Student: The target is holo-ACP synthase from Archaea: MKIKNKIGIGADIVRVNRFEIVKNDKKFLNKVFSKKEIEYCRNKANAAERFAAKFAGKEAVMKAFSAFNKKMNLSDVEIINKNKSPKVIIKNLKGFNINLSLSHERDYAVAFALITKE

The starting nanobody, numbered sequentially along its chain, is: QVQLVESGGGLVQAGGSLRLSCAASGFTLEIQAAYWYRQAPGKEREWVAAINYFLNLTRYADSVKGRFTISRDNAKNTVYLQMNSLKPEDTAVYYCNVATVSRGGTVKHYWGQGTQVTVSA

Modelled complex:
Amino acid sequence: MKIKNKIGIGADIVRVNRFEIVKNDKKFLNKVFSKKEIEYCRNKANAAERFAAKFAGKEAVMKAFSAFNKKMNLSDVEIINKNKSPKVIIKNLKGFNINLSLSHERDYAVAFALITKE
Amino acid sequence: QVQLVESGGGLVQAGGSLRLSCAASGFTLEIQAAYWYRQAPGKEREWVAAINYFLNLTRYADSVKGRFTISRDNAKNTVYLQMNSLKPEDTAVYYCNVATVSRGGTVKHYWGQGTQVTVSA
Repeated sequence: MKIKNKIGIGADIVRVNRFEIVKNDKKFLNKVFSKKEIEYCRNKANAAERFAAKFAGKEAVMKAFSAFNKKMNLSDVEIINKNKSPKVIIKNLKGFNINLSLSHERDYAVAFALITKE
Repeated sequence: QVQLVESGGGLVQAGGSLRLSCAASGFTLEIQAAYWYRQAPGKEREWVAAINYFLNLTRYADSVKGRFTISRDNAKNTVYLQMNSLKPEDTAVYYCNVATVSRGGTVKHYWGQGTQVTVSA
């Protein structure tokens, strides 16, 4: 019997204030975030926190996939909210279980990703 | 005490090049964006170029796009404006501006004193 479970782990922390300028920069936002992500985050009092959380989530997922030798860009990872839980969508990716936890407060956003093969 | 010092201005013939520098000192908060503005005699100050430090994303006014390049050197805490293919219309005082963000999310802008660029026909 072979016991073989490869686990990808990624974490990221982002200072929220990095987004105070760029939250109003359409070129920056479109380079990093999907239209759905932008709509979720902008036009809210805590827009910078929301953007920072999704950015941290993207970075954490990308780092976790390095365990499987998969390289991707920030824009390849989409994080949507369903029933207050973050869901990760990556086009044309199959065979992975992706678990993501996000937390944010005024100064920092943190993300943790755990990825296993199905 | 925060300070921005521009340098690299001068007299140049049309078609020539200049590189402006903006050296930052005394800042306790990290600079998160930098800008170049210019003001010709009798005109209002106009925006020329911007760089966001987050992804080094650059922007340019249409009048300088393709001729000017904004960049930065983190080790020297310095912002540059490379100006190529200069025209008499580029004659102006060039000002550096940088932005910081406080913990409360307040954006604050700081200005240099300016450097003169004169482009002769």

Tutor: All structures and effects on binding here are computed predictions, not measurements.

Student: Would changing the binder's alanine 33 to glycine, phenylalanine 54 to tryptophan and leucine 57 to methionine weaken binding?

Tutor: Yes, predicted binding is far weaker. In the template, our best design so far, CDR2's Phe54 nestles against the target's Arg18, Phe19, Phe28 and Phe55, and Leu57 also meets Phe28. The variant has no reliable placement, and no single edit can be blamed.

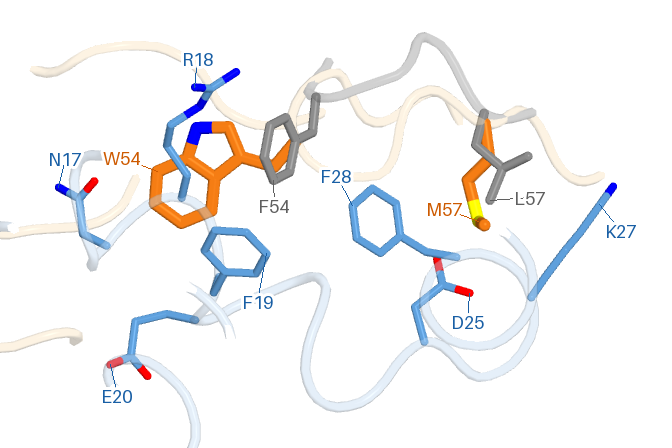
Trp54 and Met57 laid onto the template's pose near the target's Phe19 and Phe28, with old side chains gray, new ones orange and target residues blue. These views use one predicted model apiece and draw its polar contacts as dashes; a bond that most other predictions lack is treated as absent in the text.

Student: If we change phenylalanine 54 to tyrosine, what happens?

Tutor: Predicted binding decreases. Tyr54 keeps only the target's Arg18, leaving the aromatic cluster, and the binder's Val101 loses its backbone hydrogen bond to the target's Asn17. The added hydroxyl may suit that oily patch poorly.

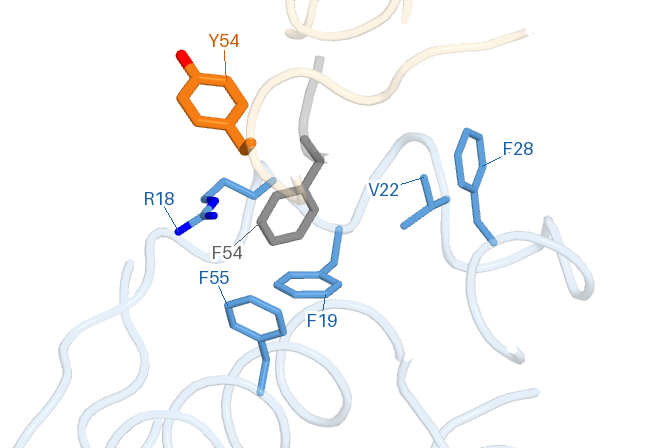
Phenylalanine 54 to tyrosine, with the target's Arg18, Phe19, Phe28 and Phe55.

Student: What follows from phenylalanine 54 to tryptophan, leucine 55 to arginine and glycine 105 to tyrosine?

Tutor: Binding is expected to become much weaker. Phe54 and Leu55 both lay against the target's Phe28, while Gly105 only grazed its Glu20. No dependable pose emerges to show which replacement matters.

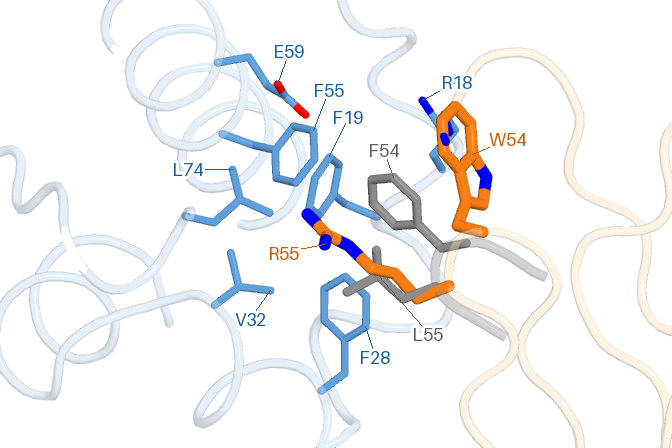
Trp54 and Arg55 laid onto the template's pose near the target's Phe19, Phe28 and Phe55.

Student: Imagine a version differing only by arginine 59 to tyrosine. How does its affinity compare?

Tutor: Predicted affinity is higher. Arg59 formed a salt bridge with the target's Asp25. Tyr59 hydrogen-bonds to that same loop residue and packs against both it and the target's Lys27. The ring probably adds useful surface while removing a positive charge near the lysine. This becomes the template.

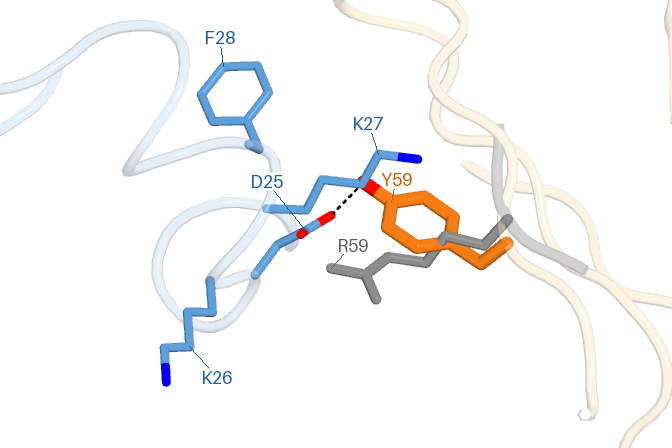
Arginine 59 to tyrosine, with the target's Asp25, Lys27 and Phe28.

Student: Would the leucine 55 to arginine variant bind less well than this template?

Tutor: Yes, far less well in the prediction. Leu55 rested on the target's Phe28, and with arginine the binder finds no convincing position. In these surroundings, a charge may be a poor substitute for a nonpolar contact.

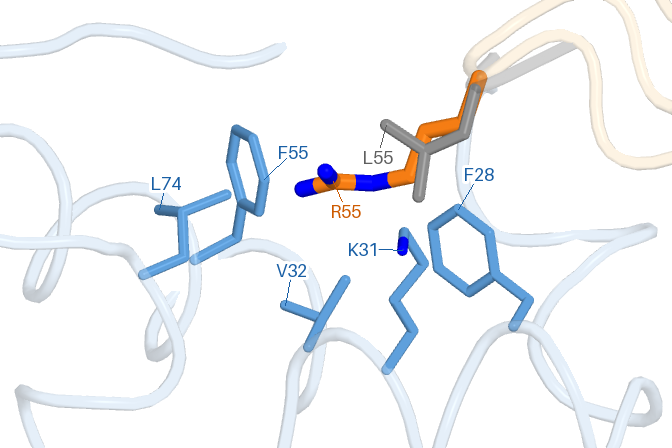
Arg55 laid onto the template's pose near the target's Phe28, Lys31 and Val32.

Student: And if we change leucine 55 to isoleucine?

Tutor: Modelled binding decreases. Ile55 still touches the target's Phe28, so the contacts don't explain the loss.

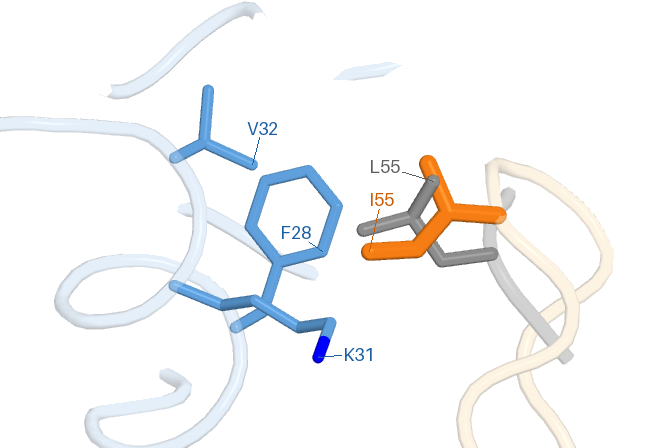
Leucine 55 to isoleucine, with the target's Phe28, Lys31 and Val32.

Student: What consequence do asparagine 52 to tryptophan, tyrosine 53 to leucine and leucine 55 to arginine have?

Tutor: Predicted binding becomes far weaker. Asn52 only brushed the target's Val22, Asp25 and Phe28, Tyr53 had no stable contact, and Leu55 leaned on Phe28. The new pose is too uncertain to interpret.

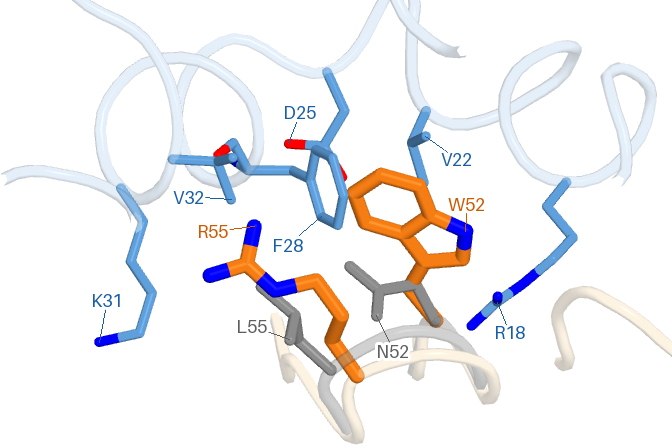
Trp52 and Arg55 laid onto the template's pose near the target's Val22, Asp25 and Phe28.

Student: Picture asparagine 52 to tryptophan, valine 101 to threonine and glycine 105 to asparagine. How does affinity compare?

Tutor: It is predicted to be lower. Trp52 packs against the target's Arg18, Phe19, Val22 and Phe28 and hydrogen-bonds to Arg18's backbone. In CDR3, Thr101 and Asn105 both contact the target's Asn17. But the binder shifts, and its Phe54 and Leu55 leave the target's Phe28, which may outweigh those gains.

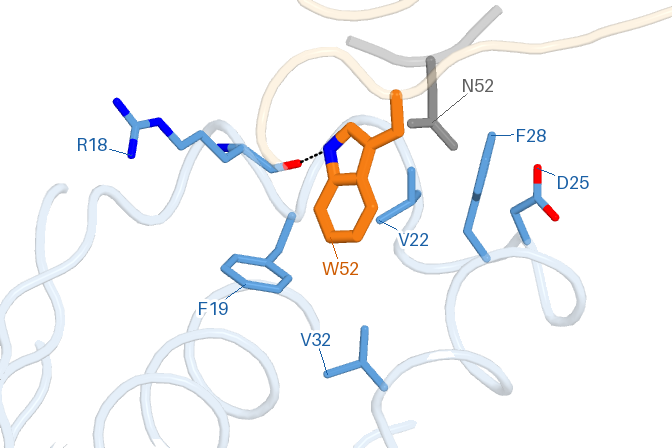
Asparagine 52 to tryptophan, with the target's Arg18, Phe19, Val22 and Phe28.

Student: Would alanine 33 to phenylalanine, asparagine 52 to phenylalanine and arginine 103 to lysine weaken binding?

Tutor: Yes, sharply, by the prediction. All three original residues touched the target only lightly, Ala33 at its Ile21. The added rings might crowd the interface, but no trustworthy pose shows this.

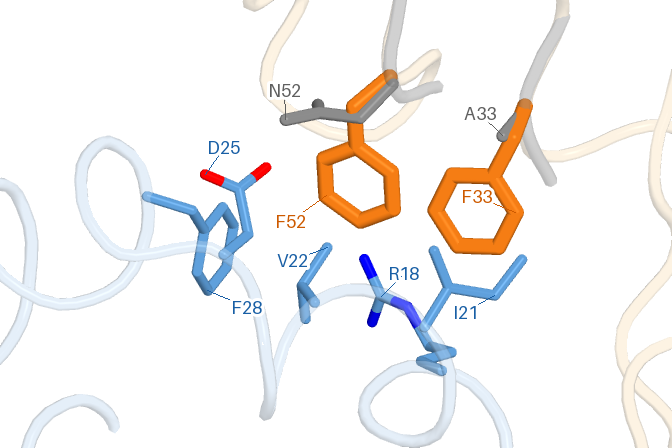
Phe33 and Phe52 laid onto the template's pose near the target's Ile21, Val22 and Phe28.

Student: What happens if we introduce tyrosine 35 to phenylalanine, asparagine 52 to aspartate and leucine 57 to methionine?

Tutor: Expected binding drops steeply. Tyr35 skimmed the target's Ile21, and Leu57 packed against its Lys27, Phe28 and Lys31. Asp52 could be repelled by the target's Asp25, though without a credible pose that is a guess.

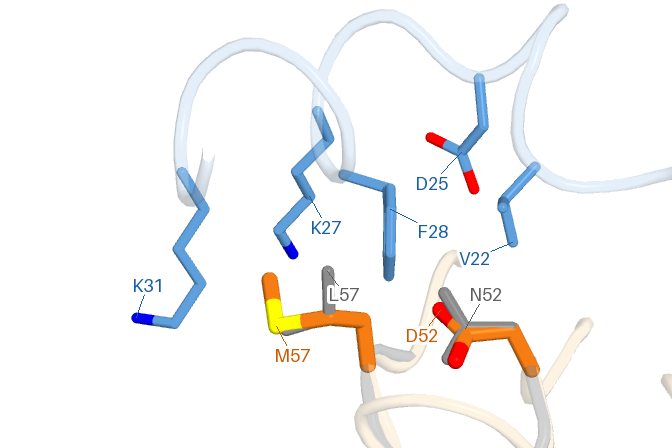
Asp52 and Met57 laid onto the template's pose near the target's Asp25, Lys27 and Phe28.

Student: What does leucine 57 to threonine do alone?

Tutor: Predicted binding becomes much weaker. The binder adopts a different pose, where Thr57 merely grazes the target's Phe112. Threonine is probably too short and polar to cover the target's Phe28 and neighbouring lysine stems as leucine did.

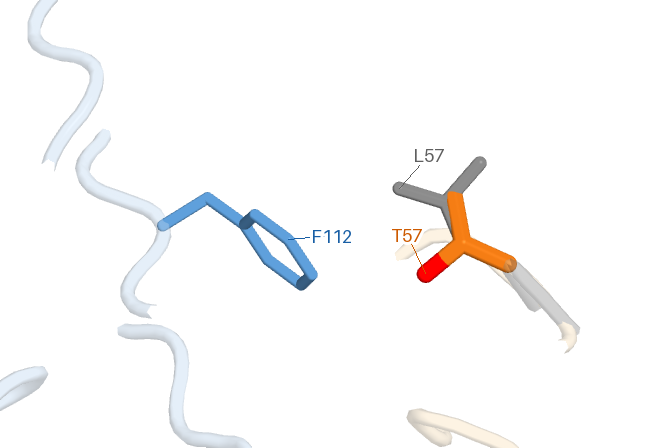
Leucine 57 to threonine near the target's Phe112, with the old binder laid onto the new pose.

Student: Imagine tyrosine 59 to isoleucine, serine 102 to aspartate and valine 107 to tyrosine. How does that compare?

Tutor: Predicted affinity is roughly unchanged, but the pose is different. Position 59 trades the target's Asp25 and Lys27 for Ile7 and Leu114, and position 107 trades its Ile21 for Lys63 and Ser66. Asp102 lacks serine's backbone hydrogen bond to the target's Asn17. The tie says little about the original site, and the template stays.

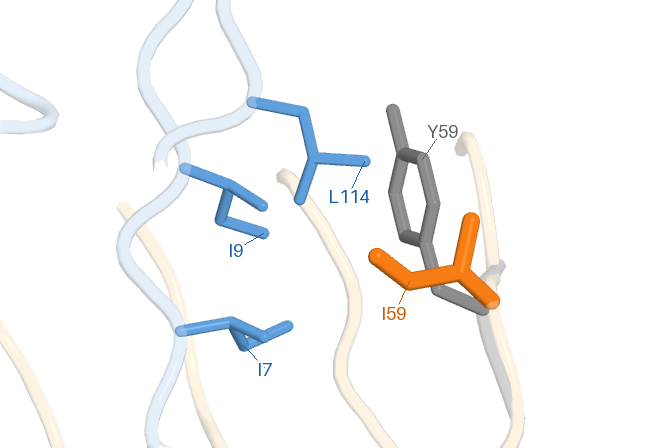
Tyrosine 59 to isoleucine near the target's Ile7 and Leu114, with the old binder laid onto the new pose.

Student: Would asparagine 52 to tryptophan, leucine 55 to arginine and valine 101 to threonine bind less well?

Tutor: No, this variant is predicted to bind better, and it becomes the template. The pose shifts, and Trp52 settles among the target's Arg18, Phe19, Val22, Phe28 and Phe55, hydrogen-bonding to Arg18's backbone, while Phe54 moves toward the target's Val14. Arg55 forms salt bridges with the target's Asp12 and Glu59, and Thr101 lies against its Asn17 and Glu20.

Arg55 fared badly alone, and Trp52 with Thr101 lost alongside Asn105. Perhaps tryptophan takes over the target's Phe28, freeing arginine to reach the acids. Yet Trp52 and Arg55 also lost with Leu53 and Val101 present, so the credit belongs to the whole combination.

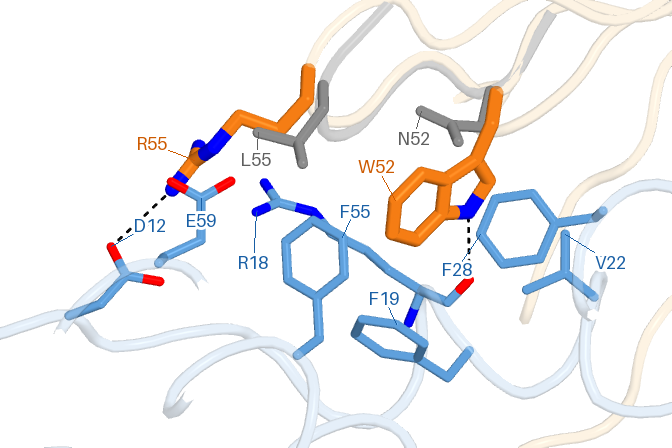
Trp52 and Arg55 with the target's Asp12, Phe19, Phe28 and Glu59, the old binder laid onto the new pose.

Student: If we introduce alanine 33 to tryptophan, tryptophan 52 to isoleucine and tyrosine 59 to histidine, what happens?

Tutor: Predicted binding falls greatly, with no reliable pose. Ala33 sat against the target's Ile21, Trp52 in its aromatic cluster and Tyr59 on its Asp25. Isoleucine cannot donate tryptophan's side-chain hydrogen bond, but any of these edits could contribute.

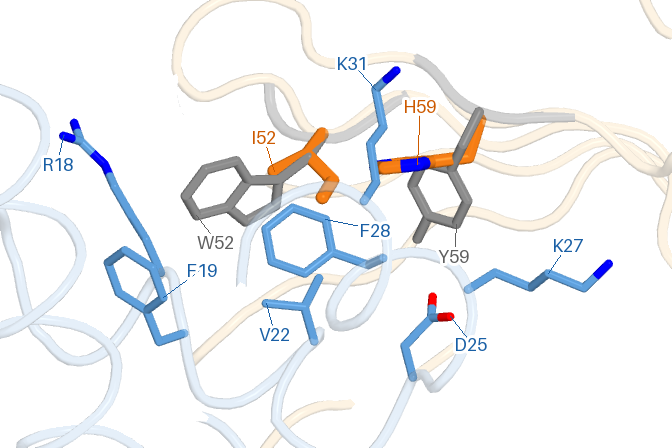
Ile52 and His59 laid onto the template's pose near the target's Arg18, Asp25 and Phe28.

Student: What is the consequence of phenylalanine 54 to proline?

Tutor: Modelled binding becomes far weaker. Phe54 packed against the target's Val14, Arg18 and Phe55, whereas Pro54 holds no steady contact. The binder shifts, and its Trp52 loses the hydrogen bond to the target's Arg18. Proline removes the aromatic ring and may also distort CDR2.

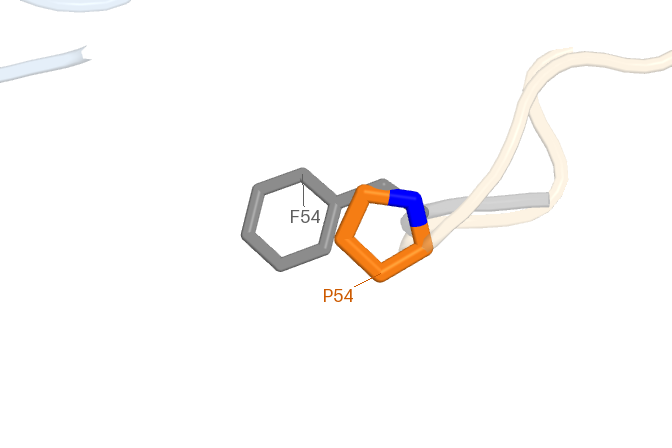
Phenylalanine 54 to proline, with the old binder laid onto the new pose.

Student: Imagine leucine 57 to isoleucine, threonine 101 to arginine and serine 102 to glutamate. How does affinity compare?

Tutor: It is expected to be far lower. Leu57 covered the target's Phe28 and Leu74, Thr101 met its Asn17 and Glu20, and Ser102 brushed Asn17. The variant has no dependable pose, leaving the cause unclear.

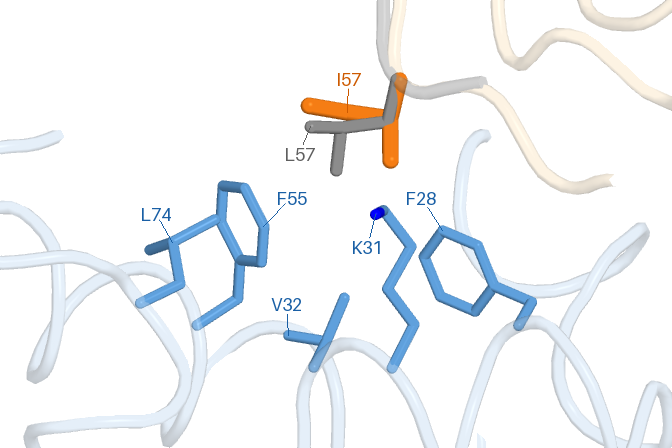
Ile57 laid onto the template's pose near the target's Phe28 and Leu74.

Student: Which design comes out best, and what does this target want?

Tutor: The best carries Trp52, Arg55, Tyr59 and Thr101, and is predicted to bind far better than the start, with a confidently modelled interface: QVQLVESGGGLVQAGGSLRLSCAASGFTLEIQAAYWYRQAPGKEREWVAAIWYFRNLTYYADSVKGRFTISRDNAKNTVYLQMNSLKPEDTAVYYCNVATTSRGGTVKHYWGQGTQVTVSA

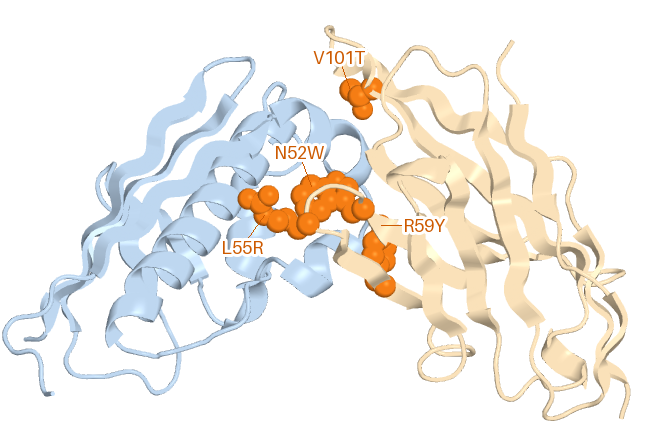
The whole final complex, target pale blue and binder pale orange, with side chains that differ from the start as orange spheres.

Tutor: The predictions favor a CDR2 that covers the target's helical patch around Phe19, Phe28 and Phe55, using tryptophan at 52, phenylalanine at 54 and leucine at 57. They favor tyrosine at 59 for the target's Asp25 and Lys27, and arginine at 55 for its Asp12 and Glu59, though only together with Trp52 and Thr101. Around this core, the binder's Thr101 meets the target's Asn17 and Glu20, Ala33 and Val107 flank its Ile21, and Glu30 pairs with its Arg15.

They disfavor tyrosine or proline at 54, threonine at 57, and isoleucine or arginine at 55 as a lone edit. Bulky residues at 33 also look risky, although they appear only alongside other edits.